Biochemist: The target is a bacterial DUF2236 domain-containing protein: MQHPRRRGERAAYIAGLDPVHDCQEIGLLLACFEFPWDTQRALELALLRVFGVAKGTPLLVATGELLHRPQKRYDDTVLLLAEVLENGYDHPRGRAALRRINQQHHRHAIPNDEYLYTLSTFIFEPIRWNARFGWRPLTALECQATYALWREIGRRLGIRDIPTSYAAFEQFNLAYERAQFRYAADNHRLVLATRNLMLGWFLPRWLWPLGAPVIHALIDPPMLAAAGIAPAPRWLQRLAHGLLRARARLLARLPPRRQPRLLTQVSTRTYPRGYQIEALGADRGRPT

The starting design is a 63-residue minibinder: SFLEEFREFVNSDEDLDEEERELLKRAAEFLDEEFPEFFEFLFKKFGPRKLARIFRKFIPFIY

The two are predicted to dock like this:
């Protein structure tokens, strides 16, 4: 069922699949056909959310990549993950991407719990985003497939102690934030750098003071507090959320995508003429 | 109606493929149904050709 004519036909196809055995196919259909824009936005916000963990942000600042080369750091991360999700974690390209990610991780002694938390955000942030702003929420089967997919990716990344159920991993995700989100100046620096990168994709610099509160309106109070950012005015929160829900209603009426949106085949700002998987990430002698 | 004028323009435009025509028509139908004064404003301000061009550029960014 690769060319549905109506919204809902792909969801019906997915409903007949096995969430464990078919998790890679379901993941591809969700990220590249059903929710490409939403998945990309949710994963961007998931990566930003990691900056709420105060104990981890000094190392990220010290590497220099996020503050000094934010576009390259973003493009490298997106392309490495996209190679795994689009080609599969056992495909030669997906395996090459996982090896490159592992090489980058070995450059620093990041504790396992921080990797677990990051992995959990890739599962739960897209699910939570689509429940609020997607043209439909993910089904229970799709949620289980998302968990199974990222568990298999996490195992191949050497992440230990991955909870054995969706429910247990979600409890870990929520508890970790309650325990670890707190204000630090390095959180603030990283969030602003990432926010400004995002603003620069759409706005000239002189309009950034107007755009910044729009981004803040999409971030929940615990994360804003951890980043040292005041909440956006409530009218702006209502407007931003209302526009996203209106977008969701529009998408529900549009014909479904017939061609996938493949990030590995879209030009990036860092690599307009293409890339080699083995060259993504920080070079030898540079911080990650 | 403005919606029917937009549909007629989109159907007659030889530069659009069938998938683009369907997408543009459904977007206009959504705006006319949910935000009719806004659709009327846009149609009056830009006309059907320019409005279709705006939709072609905007919708992929959110789709």

How does it sit?

Structural biologist: Its second helix and C-terminal end lie against an arginine-rich helix and loop of the target, from Ala246 to Arg258, and also reach target Trp37. Structures and outcomes alike come from computation, not an assay.

Biochemist: Binder Ile62 packs against target Arg247 and hydrogen-bonds to it through its own backbone. Does Ile62→Trp tend to improve or spoil binding?

Structural biologist: It is predicted to spoil it. Tryptophan keeps that bond but packs against target Trp37 instead, and binder Phe61 loses its backbone hydrogen bond to Trp37. The bulky ring probably displaces its neighbour.

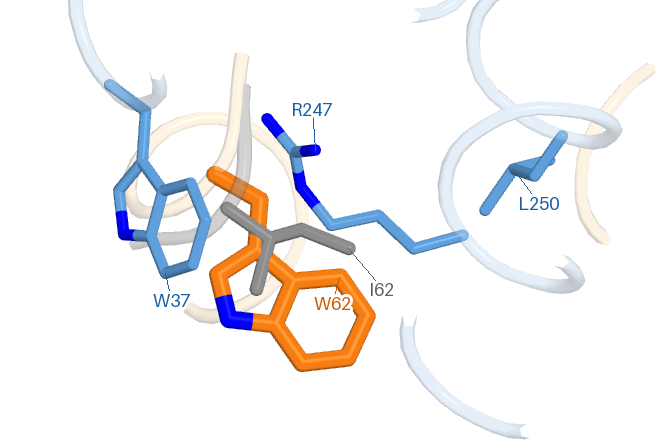
Ile62→Trp near target Trp37, Arg247 and Leu250, with the old side chain gray, the new one orange and target residues blue. In every panel, a dashed line is a polar contact in that particular model; some don't hold up in repeat predictions, and the text doesn't count them.

Biochemist: Binder Ile59 grazes target Leu254. Does Ile59→Tyr push affinity up or down?

Structural biologist: Sharply down, in the prediction. No reliable binding arrangement emerges, so I can only suspect that the ring lacks room.

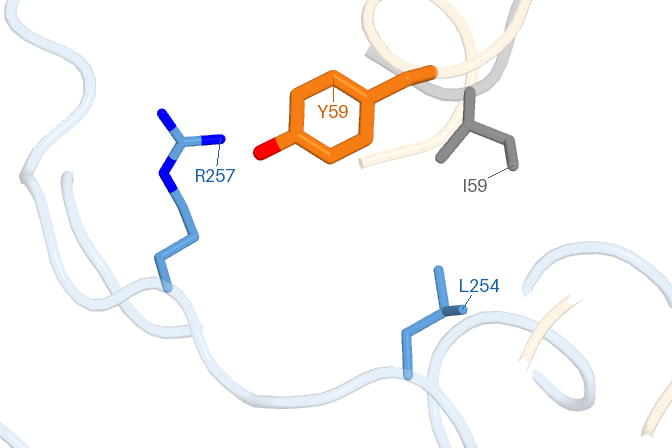
Ile59→Tyr with target Leu254 and Arg257.

Biochemist: Phe2, in the binder's first helix, has no consistent target contact. Does Phe2→Ile sacrifice binding strength?

Structural biologist: No, predicted strength is preserved. Isoleucine also stays off the interface. A tie leaves the incumbent, our best design so far, unchanged.

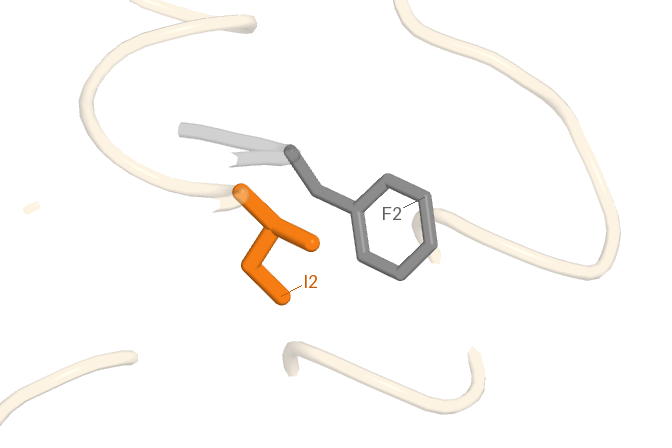
Phe2→Ile, with no target residue close enough to draw.

Biochemist: The binder's terminal Tyr63 rests on target Leu251, Leu254 and Arg257 and hydrogen-bonds to the Pro255 backbone. Does Tyr63→Phe help or harm?

Structural biologist: It harms predicted binding badly. Phenylalanine lies against target Leu254, Pro256 and Arg257, its backbone bonding to Arg257, and binder Ile62 gains target Leu250. But the Leu251 contact and Pro255 bond vanish, suggesting that the hydroxyl anchored this end.

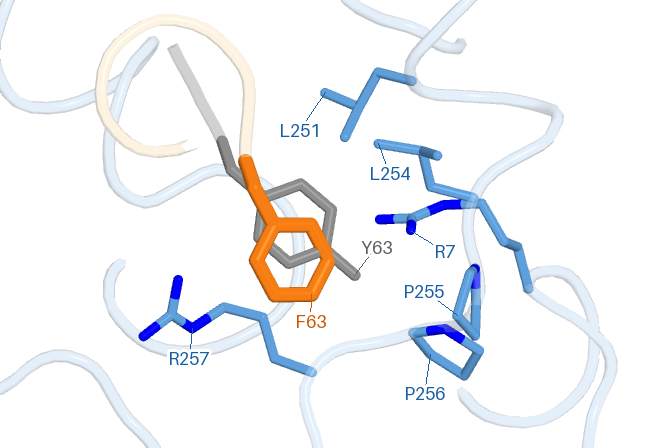
Tyr63→Phe beside target Leu251 and the Leu254–Arg257 loop.

Biochemist: Arg26, in the binder's second helix, hydrogen-bonds to the target's Arg253 backbone and leans on Leu254 and Pro255. Which way does Arg26→Met move affinity?

Structural biologist: Far down, by the prediction. Methionine retains only the Leu254 contact, and binder Glu34 loses its salt bridge to target Arg253. Methionine has no donor for the backbone bond, which may hold the helix in register.

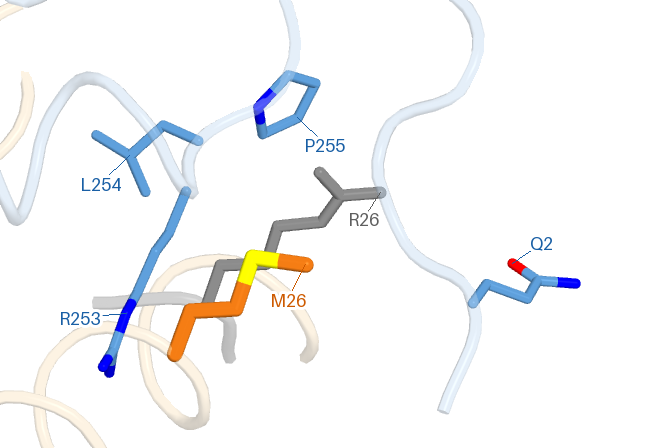
Arg26→Met with target Arg253, Leu254 and Pro255.

Biochemist: What about that bridge from binder Glu34 to target Arg253? Does Glu34→Lys cost strength?

Structural biologist: Yes, predicted strength drops. Lysine puts a positive charge beside Arg253, presumably turning attraction into repulsion. A new salt bridge between binder Glu19 and target Arg258 doesn't make up for it.

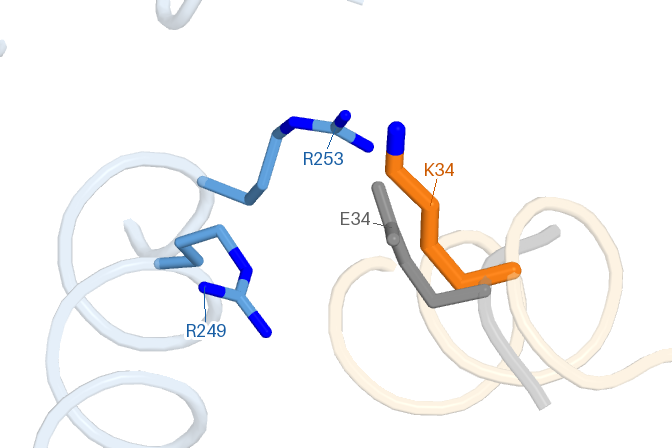
Glu34→Lys with target Arg249 and Arg253.

Biochemist: Back to binder Arg26, with its hold on target Arg253 through Pro255. Does Arg26→Tyr improve or spoil binding?

Structural biologist: It is expected to spoil it severely, and the binder finds no convincing placement. Tyrosine can donate a hydrogen bond, so arginine's reach, flexibility or charge probably matters too.

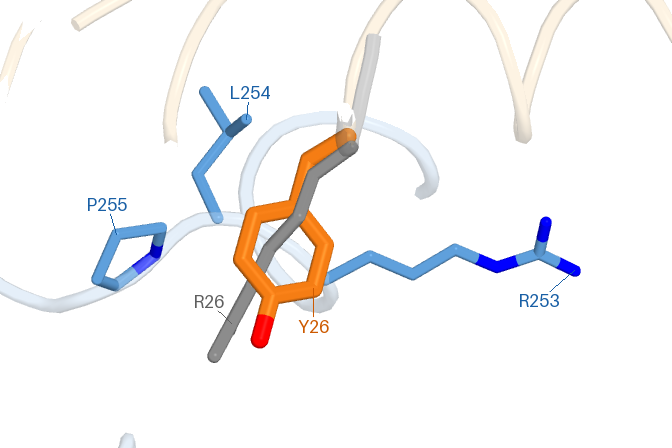
Arg26→Tyr with target Arg253, Leu254 and Pro255.

Biochemist: Phe35, in a binder loop, sits against target Ala246. Does Phe35→Trp raise or lower affinity?

Structural biologist: It lowers the computed affinity. Tryptophan only brushes Ala246, perhaps because the larger ring cannot settle as closely.

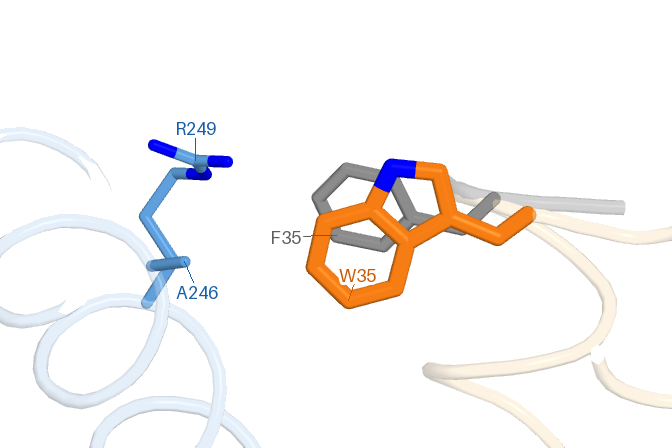
Phe35→Trp with target Ala246 and Arg249.

Biochemist: Binder Tyr63 again, nestled among target Leu251, Leu254 and Arg257 and bonded to Pro255. Does Tyr63→Arg sacrifice strength?

Structural biologist: No, predicted strength improves, and this candidate becomes the incumbent. Arginine keeps the Leu251 packing and the hydrogen bond to the Pro255 backbone, both of which phenylalanine lost. That suggests a long donor suits this spot. The contacts don't explain why it beats tyrosine, especially with the like charge of target Arg7 nearby.

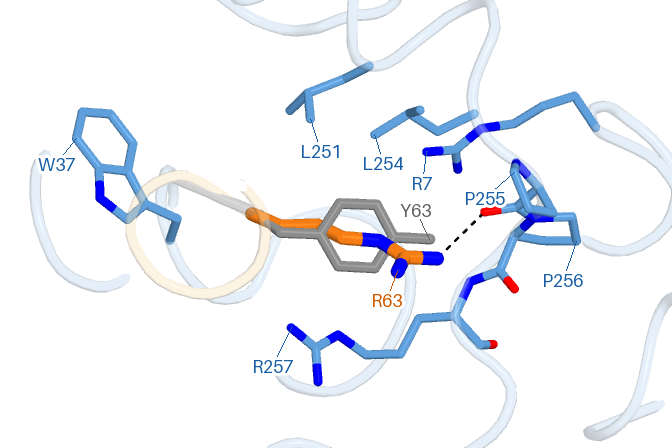
Tyr63→Arg with target Arg7, Leu251 and the Leu254–Arg257 loop.

Biochemist: On that incumbent, Glu19 in the second helix hardly reaches target Arg258. Does adding Glu19→Tyr help or hurt?

Structural biologist: It helps predicted binding, so the incumbent now carries both mutations. Tyrosine packs against target Pro255 and Arg258 and hydrogen-bonds to the Pro256 backbone. Binder Asp17 gains a salt bridge to Arg258, and binder Arg26 now packs against target Arg253. Aromatic rings sit well on proline and arginine, so this one likely secures a loosely held edge.

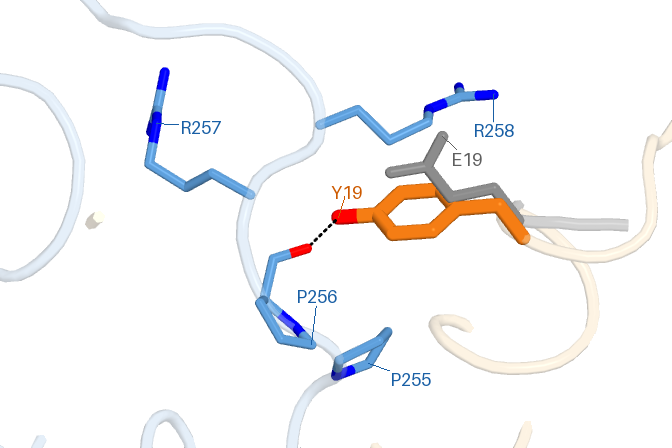
Glu19→Tyr with target Pro255, Pro256, Arg257 and Arg258.

Biochemist: One helical turn along, binder Leu23 touches target Pro255. Does Leu23→Gln push affinity up or down?

Structural biologist: Neither direction, it seems from the prediction. Glutamine still touches Pro255, and binder Arg63 picks up target Leu254. The contact apparently doesn't require a hydrophobic side chain. The incumbent keeps leucine.

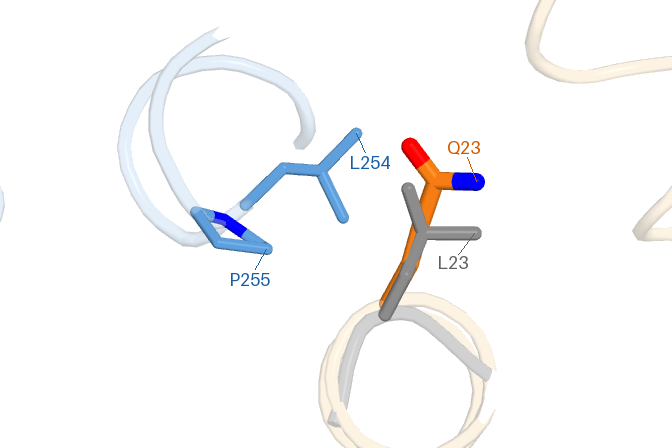
Leu23→Gln with target Leu254 and Pro255.

Biochemist: Leu16, in a binder loop, makes no lasting contact with the target. Is strength lost with Leu16→Tyr?

Structural biologist: No, modelled strength holds about level. Tyrosine finds no steady partner either, and the mutation isn't carried forward.

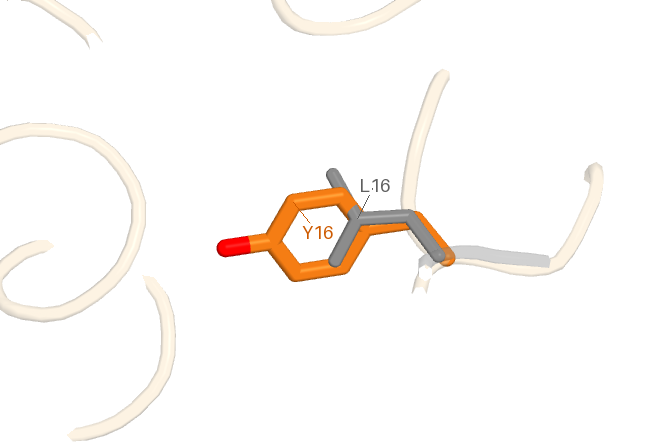
Leu16→Tyr, with no target residue near enough to show.

Biochemist: In the incumbent, binder Glu34 packs against target Arg249 and forms salt bridges with both it and Arg253. Does Glu34→Tyr improve or spoil binding?

Structural biologist: It spoils predicted binding heavily, leaving no trustworthy model of the complex. Tyrosine cannot form those bridges. Together with the lysine result, that suggests this position needs a negative charge.

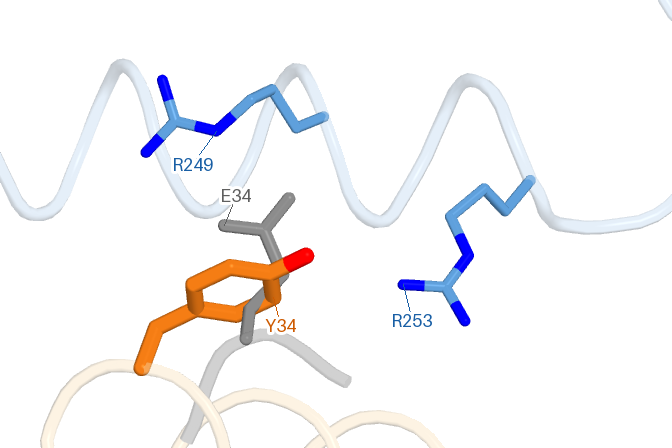
Glu34→Tyr with target Arg249 and Arg253.

Biochemist: Phe30, in the binder's second helix, lies against target Arg249, Leu250 and Arg253. Where does Phe30→Ser send affinity?

Structural biologist: Steeply down, as computed, with no dependable docking. Serine is probably too small and polar to cover the leucine and the arginines' hydrocarbon stems.

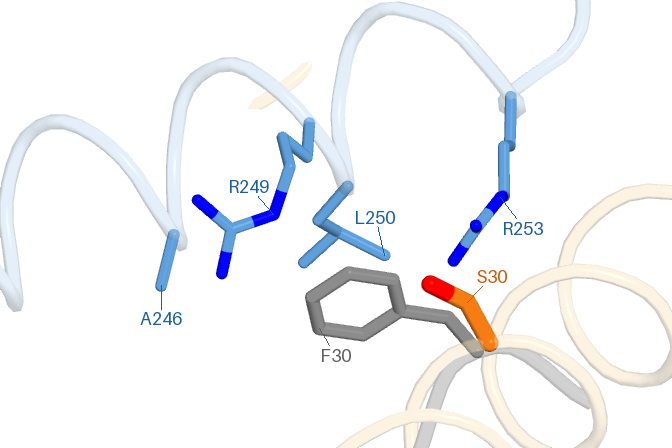
Phe30→Ser laid onto the incumbent's pose, with target Ala246, Arg249, Leu250 and Arg253.

Biochemist: Which design comes out best overall?

Structural biologist: The one carrying Glu19→Tyr and Tyr63→Arg. It is predicted to bind far better than the start, with a confidently modelled interface: SFLEEFREFVNSDEDLDEYERELLKRAAEFLDEEFPEFFEFLFKKFGPRKLARIFRKFIPFIR

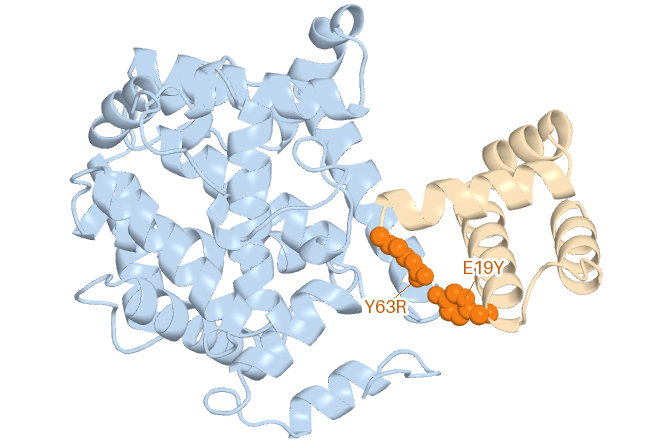
The final complex, with the target pale blue, the binder pale orange and the changed side chains as orange spheres.

Biochemist: So what does this target want from a binder?

Structural biologist: The predictions favor a second helix that combines packing with charge pairing. Binder Phe30 covers the target helix, while Glu33 and Glu34 meet target Arg253, with Glu34 also reaching Arg249. They also favor long side chains that hydrogen-bond to the target's backbone: binder Tyr19 to Pro256, Arg26 to Arg253 and Arg63 to Pro255. Positive charge can therefore suit this basic surface where it has a backbone partner.

They disfavor larger rings at binder positions 35, 59 and 62, serine at 30, and lysine or tyrosine at 34. Avoid methionine or tyrosine at 26, too, and a side chain without a donor at 63. Positions 2, 16 and 23 tolerate the one mutation tried at each, without a predicted gain.